# Mutating a nanobody against the nucleoside diphosphate kinase regulator

A phenylalanine on a surface strand is the landmark of this site on the target, the nucleoside diphosphate kinase regulator from Gammaproteobacteria. All structures and binding changes here are computed predictions, not laboratory measurements.

Target sequence: MPFPRSVLLGQQDLNRIEALLRRSKADDYRQLFDELDAATVMPDHLLPRDVVVMNSRVTFVDLDTGFESAVKLVYPDEAGAAAGNVSILAPVGAALLGLRVGESIEWPLPGGGRRRLEVVSQERQ

Starting nanobody: QLQLVESGGGLVQAGGSMRLSCAASRNVSNMMLGWHRQAPGKQRELVAKIHKTQILYADSVKGRFTISRDNTKNTVYLQMNSLKVEDTAVYYCAAEDYTEMKEYWGQGTQVTVSS

Predicted starting complex, target first:
Amino acid sequence: MPFPRSVLLGQQDLNRIEALLRRSKADDYRQLFDELDAATVMPDHLLPRDVVVMNSRVTFVDLDTGFESAVKLVYPDEAGAAAGNVSILAPVGAALLGLRVGESIEWPLPGGGRRRLEVVSQERQ
Amino acid sequence: QLQLVESGGGLVQAGGSMRLSCAASRNVSNMMLGWHRQAPGKQRELVAKIHKTQILYADSVKGRFTISRDNTKNTVYLQMNSLKVEDTAVYYCAAEDYTEMKEYWGQGTQVTVSS
């Protein structure tokens, strides 16, 4: 997908992620900051249920291998608490936020191929 | 930051067996690990990949090759049986840290299958 992309984001997640970025080295996370600026922000109770939010457990499939994986999207202080936790500051975490079930992300690999992941399901915690 | 070192390659007669090893310089238990190969004048091709319990083989090696990993040794293996002359290639170990969207490669080990 081209960046920035239009994603849906709840107000509470926006507020907390912005506070995190103010405490972080913001130059390192410019893409996440730009994504937040482009997001369609709404009250949490209006956000569609299939949107990936903070603390979602996301199951995705690698479209090239058919492999499935699951991660939980968390803030950095929780990234080491359990296997499968992925920080919002990590590239895959930033790419998953605000996607809907059935949507995918892509990125180039050094060898000239592309990695494509599709969200198969998400479950809010 | 992550080094991958292949070993176990060499010369083997057709119909024989060989085991390749790839040692990682740090913990790789959460990574996708794999083997690729490149014969002279050809493009590098996937041989096998492993992530947790999920395994994928190229059609040309199914039933003859087995990928496995030992997370306590940070090592991935490729057991190659019933070797054919067309298996002759440089074999490369690869690891992918998909949480950081990074890919790591070893320098390769030569496998030569003589008829």

Numbering is sequential along each chain, with no antibody scheme. The phenylalanine, target F67, meets binder M32 from CDR1 and K49, H51, Q54 and L56 from CDR2. The binder's CDR3 reaches target R115 and hydrophobic target residues including P91, V92 and W107. Each candidate mutates the current lead, initially the starting nanobody.

## Q54Y and I55M

Binder Q54 rests on target F67 and E68 and hydrogen-bonds to the latter's backbone, while binder I55 grazes F67. With both mutated, binding drops sharply, per model.

No reliable pose emerges. Losing the glutamine's hydrogen bond is one possible cause.

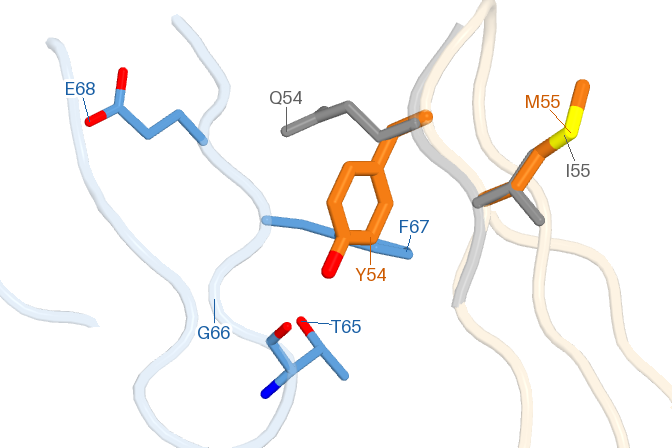
Q54Y and I55M overlaid on the earlier pose near target F67 and E68, with old side chains gray, new ones orange and target residues blue. Throughout, dashed lines are the polar contacts of just the one model drawn; the description keeps to bonds found in a majority of the models.

## H51Y and E96D

Binder H51 lies against target F67, and binder E96 forms a salt bridge with target R115. The predicted effect on affinity is beneficial, and this candidate becomes the current lead.

Y51 keeps the F67 contact and hydrogen-bonds to target S69. The shorter D96 retains its salt bridge, and the backbone of binder D97 now bonds to R115 too. Either mutation could account for the gain.

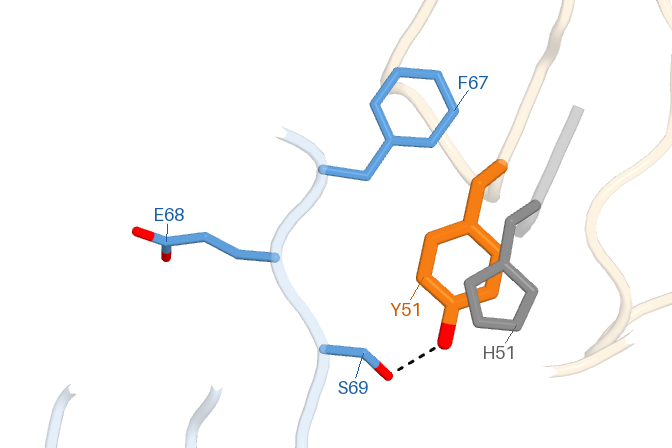
H51Y beside target F67, E68 and S69.

## D96R and M101F

Binder D96 pairs with target R115, and binder M101 sits against target P91 and W107. With these mutations included, the binder is expected to fall far short of the current lead.

The model cannot place it with confidence. Arginine probably repels R115, and a rigid ring may fit poorly where methionine can bend.

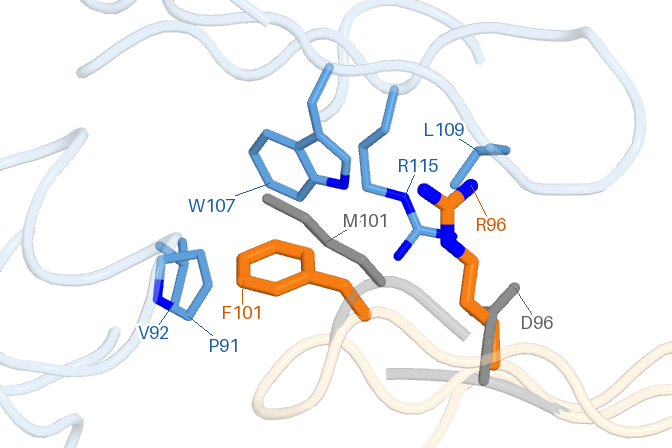
M101F and D96R overlaid on the earlier pose near target P91, W107 and R115.

## S29A

Binder S29, in CDR1, makes no lasting contact with the target. With alanine there, modelled binding holds steady, and the current lead stays.

A29 is equally uninvolved. The backbone bond from binder D97 to target R115 disappears, suggesting that it is dispensable.

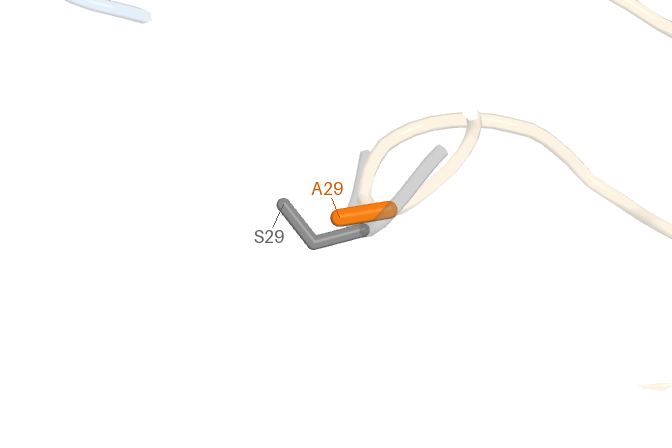
S29A, with no target residue near enough to draw.

## I50T and Y51V

Binder I50 brushes target F67, while binder Y51 engages both F67 and target S69. The computed effect on affinity is strongly detrimental.

T50 remains marginal, and V51 touches F67 but loses S69. Valine is probably too short, though a polar residue at position 50 may also unsettle CDR2.

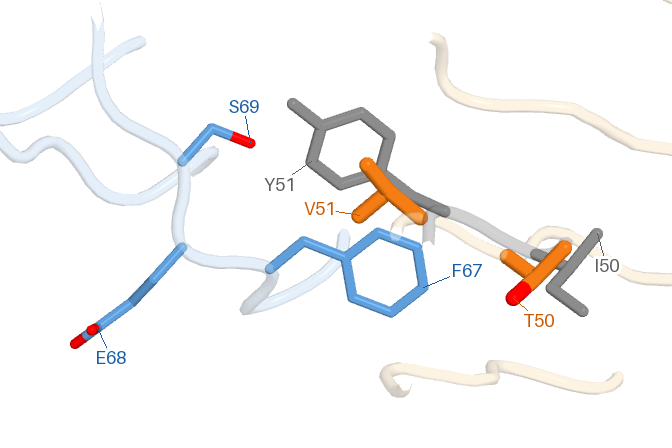
Y51V and I50T near target F67, E68 and S69.

## K102E

Binder K102, in CDR3, has no stable partner on the target. With glutamate there, the binder is predicted to track the current lead closely, so the lead is unchanged.

E102 finds no partner either, which likely explains why reversing the charge matters so little.

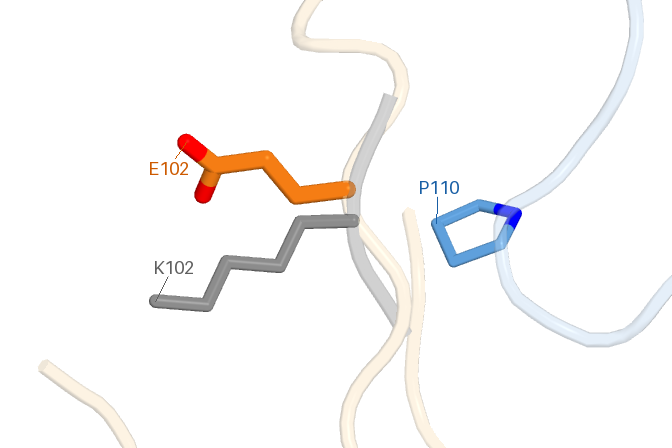
K102E near target P110.

## Y51I and L56T

Binder Y51 contacts target F67 and S69, and binder L56 covers target T65 and F67. With both replaced, binding falls steeply, per model.

There is no dependable pose to inspect. Shrinking both side chains plausibly removes too much hydrophobic cover from F67.

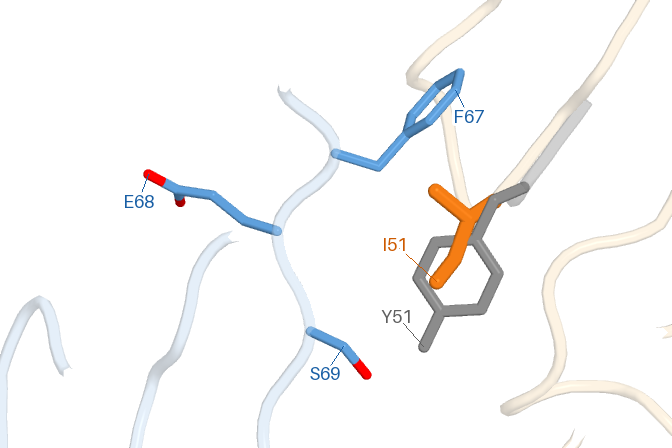
Y51I beside target F67, E68 and S69.

## N30F and M32Y

Binder N30 skims target A83, and binder M32 leans on target F67. The expected effect on affinity is detrimental.

F30 finds no regular contact. Y32 keeps F67 and hydrogen-bonds to target S69, but binder Y51 loses its bond to that serine, and binder Y98 loses one to target D62. The added ring may crowd its neighbours.

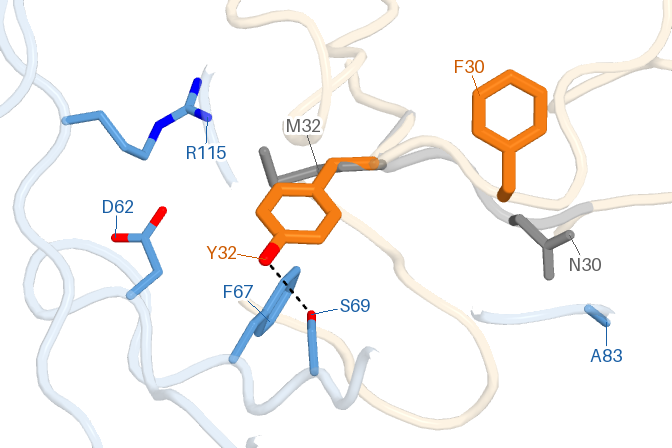
M32Y and N30F with target D62, F67, S69 and A83.

## I55T and K102P

Binder I55 lies at the edge of target F67, and binder K102 is unengaged. Carrying both mutations, the binder is predicted to underperform the current lead by a wide margin.

T55 stays peripheral, P102 just reaches target P110, and binder Y98 loses contact with target L117. These small shifts explain little. Proline may distort CDR3, or threonine may weaken CDR2's own packing.

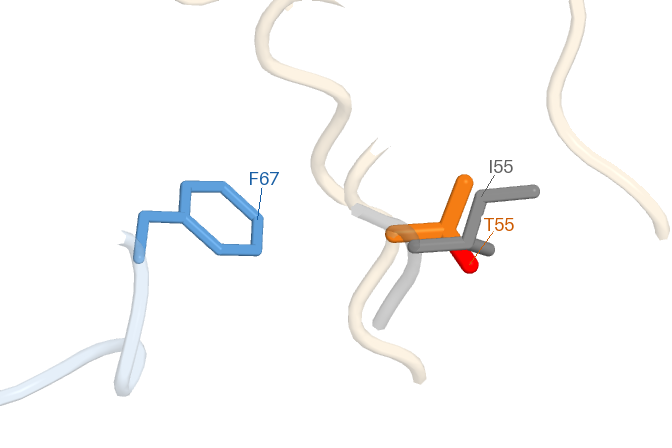
I55T near target F67.

## M32A and K102E

Binder M32 touches target F67, while binder K102 has no consistent contact. With both mutated, binding rises, per model, and this candidate becomes the current lead.

Neither new residue holds the target, but binder T99 gains a backbone-to-backbone hydrogen bond with target V92, which binder M101 now also touches. Since K102E alone is neutral, M32A is the likely driver, perhaps by giving CDR3 room to settle. The same V92 contacts appear in the weaker candidate with Y32, so they cannot be the whole explanation.

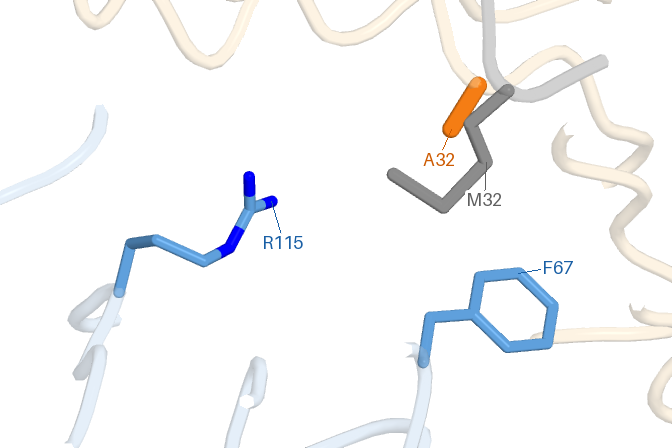
M32A near target F67 and R115.

## Y51F and Y98D

Binder Y51 hydrogen-bonds to target S69. Binder Y98 lies against target F60, D62 and L117, bonding to D62. The predicted effect on affinity is detrimental.

F51 keeps only target F67, and D98 trades the tyrosine's contacts for a salt bridge with target R115, while binder E103 loses its own bridge there. Swapping the arginine's partners apparently does not repay the lost packing and hydrogen bonds.

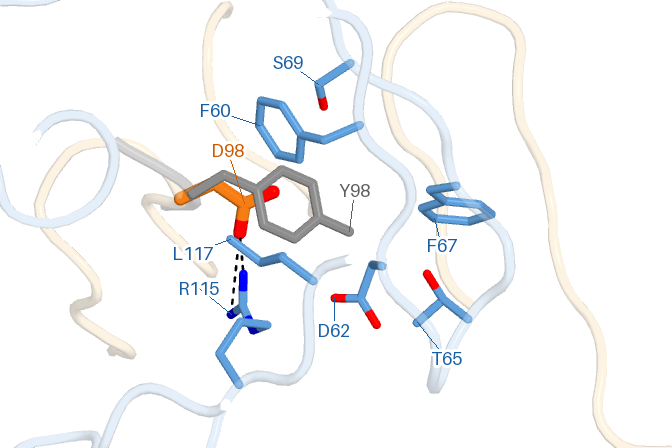
Y98D among target F60, D62, R115 and L117.

## E100V and M101Y

Binder E100 grazes target A90 and P91, and binder M101 nestles among target P91, V92, A95 and W107. With these mutations, the binder is expected to trail far behind the current lead.

V100 only brushes V92. Y101 keeps most of the methionine's partners, but binder T99 loses its packing and backbone bond with V92. The bulkier ring may prop the loop away.

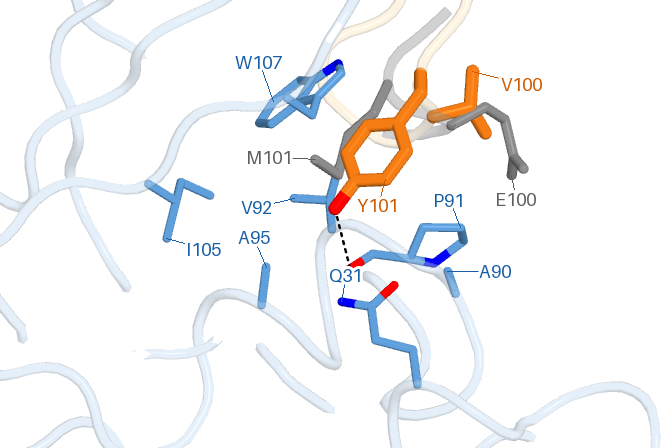
M101Y and E100V near target P91, V92, A95 and W107.

## T99I

Binder T99 rests on target V92, and their backbones share a hydrogen bond. With isoleucine there, modelled binding rises, and this candidate becomes the current lead.

I99 keeps both interactions and adds target V86, while binder M101 shifts from target A95 toward target R115 and L117. A larger side chain without a hydroxyl probably suits the nonpolar surface of the valines.

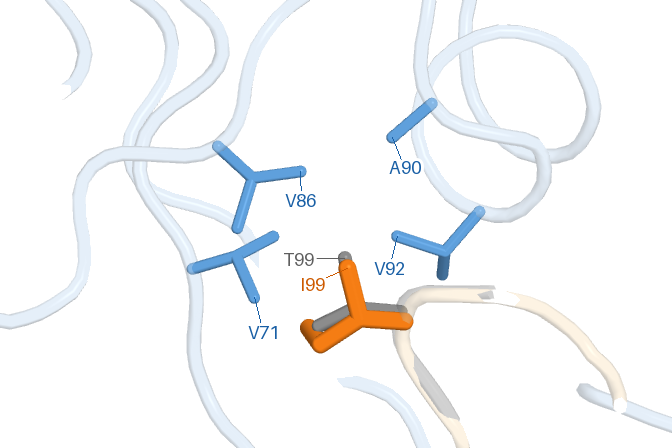
T99I beside target V86, A90 and V92.

## Y51G and M101I

Binder Y51 meets target F67 and S69, and binder M101 spans target P91, V92, W107, R115 and L117. The computed effect on affinity is severely detrimental.

No convincing pose results. Glycine removes the ring and isoleucine lacks methionine's reach, so both CDR2 and CDR3 may lose their footing.

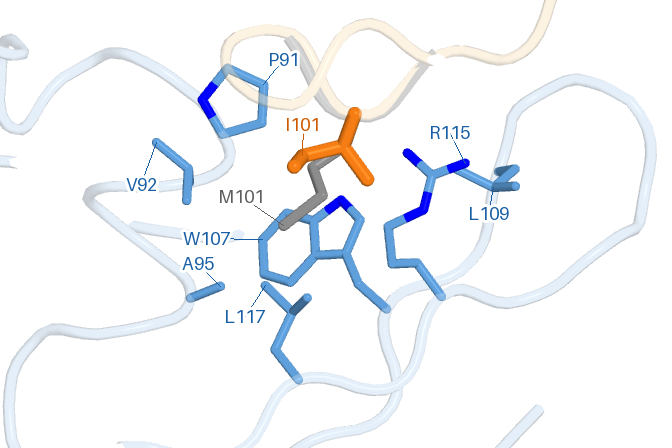
M101I overlaid on the earlier pose among target P91, V92, W107 and L117.

## Y98Q

Binder Y98 contacts target F60, D62 and R115, with a hydrogen bond to D62. With glutamine instead, the binder is predicted to roughly match the current lead, which keeps its tyrosine.

Q98 bonds to target S69 as binder Y51 gives up that bond, and binder M101 exchanges target L117 for target L109. The gains and losses seem to cancel.

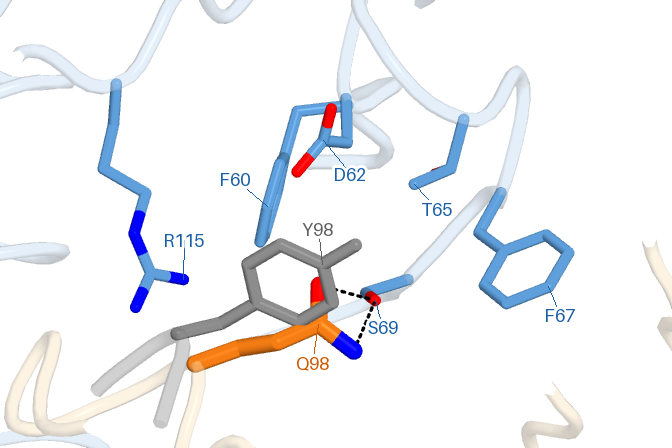
Y98Q near target F60, D62, S69 and R115.

## L56I

Binder L56 lies over target T65 and F67. With isoleucine there, binding holds steady, per model, and leucine is retained.

I56 touches the same residues, suggesting that similar size and hydrophobicity are enough here.

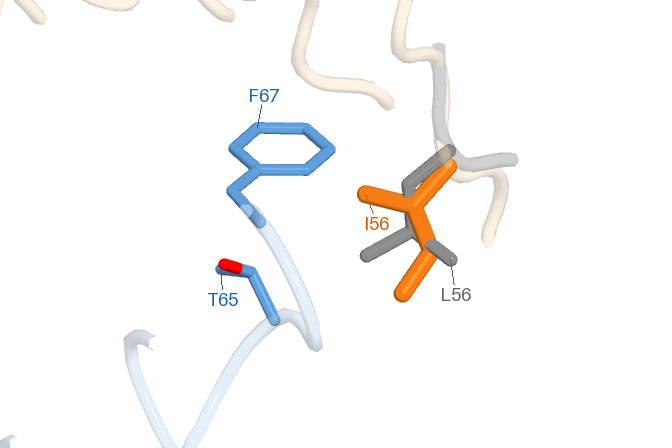
L56I beside target T65 and F67.

## M31F and E102P

Binder M31 has no persistent target contact, and binder E102 skirts target L109, P110 and R115. The expected effect on affinity is strongly detrimental.

F31 remains unengaged, P102 grazes R115, and binder M101 loses target L117. The contacts hardly explain so large a drop. Proline may strain CDR3, or phenylalanine may disturb CDR1.

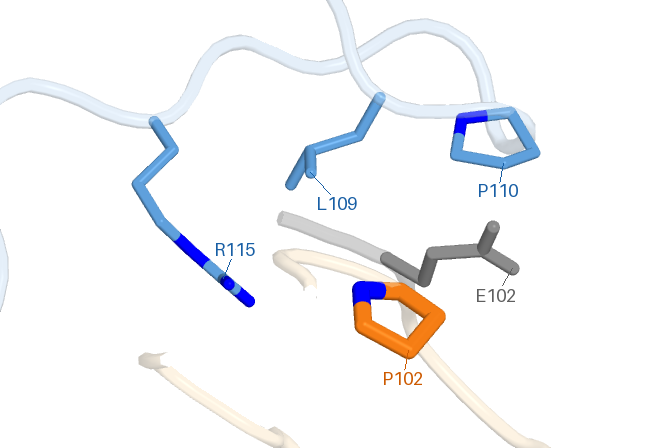
E102P near target L109, P110 and R115.

## I50E and D97P

Binder I50 lightly touches target F67, as binder D97 does target R115. With both mutations included, the binder is predicted to fall far below the current lead.

E50 stays marginal, P97 has no steady partner, and binder I99 loses its packing and backbone bond with target V92. Proline may reshape CDR3, and a charge at position 50 may disrupt the nanobody's own packing.

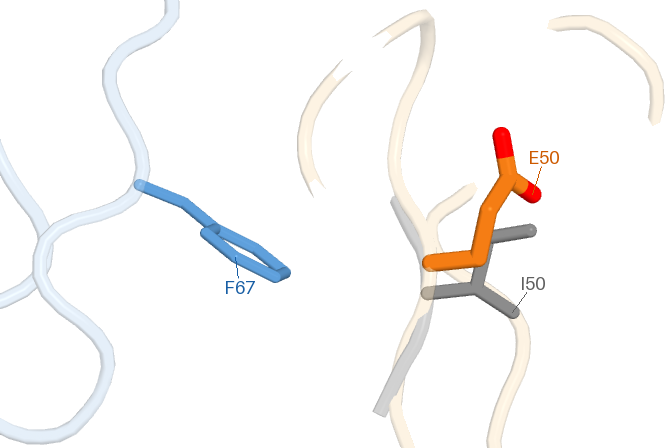
I50E near target F67.

## The design with M32A, H51Y, E96D, T99I and K102E

The best design overall carries these five mutations. It has a confidently modelled interface and is predicted to bind far better than the start.

Final sequence: QLQLVESGGGLVQAGGSMRLSCAASRNVSNMALGWHRQAPGKQRELVAKIYKTQILYADSVKGRFTISRDNTKNTVYLQMNSLKVEDTAVYYCAADDYIEMEEYWGQGTQVTVSS

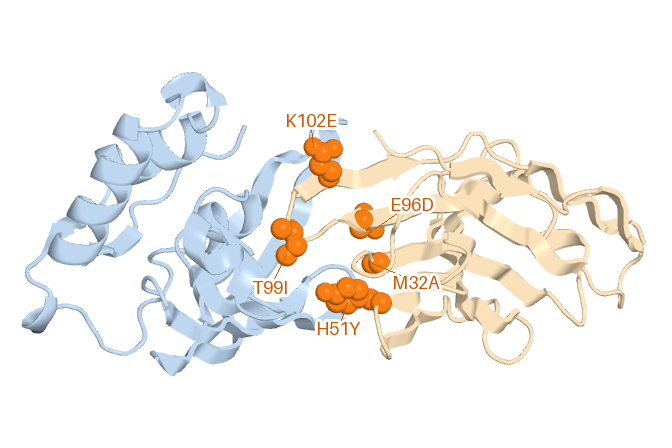
The whole final complex, with the target pale blue, the binder pale orange and side chains that differ from the start as orange spheres.

## What this target wants from a binder

Around target F67, the predictions favor cover from binder K49, Y51, Q54 and either leucine or isoleucine at 56. Y51 and Q54 add hydrogen bonds to target S69 and the target E68 backbone. Nearby, a small residue is favored at binder position 32.

In CDR3, they favor an acid at 96 facing target R115, a hydrophobic isoleucine at 99 against target V86 and V92, and a flexible methionine at 101 beside target P91 and W107. Binder position 98 accepts tyrosine or glutamine, and 102 accepts lysine or glutamate.

The predictions disfavor binders with small or aliphatic residues at 51, polar ones at 50, tyrosine at 54, arginine at 96, rings or isoleucine at 101, or proline at 97 or 102. Each of these warnings comes from paired mutations, so the cost of any single one remains an inference.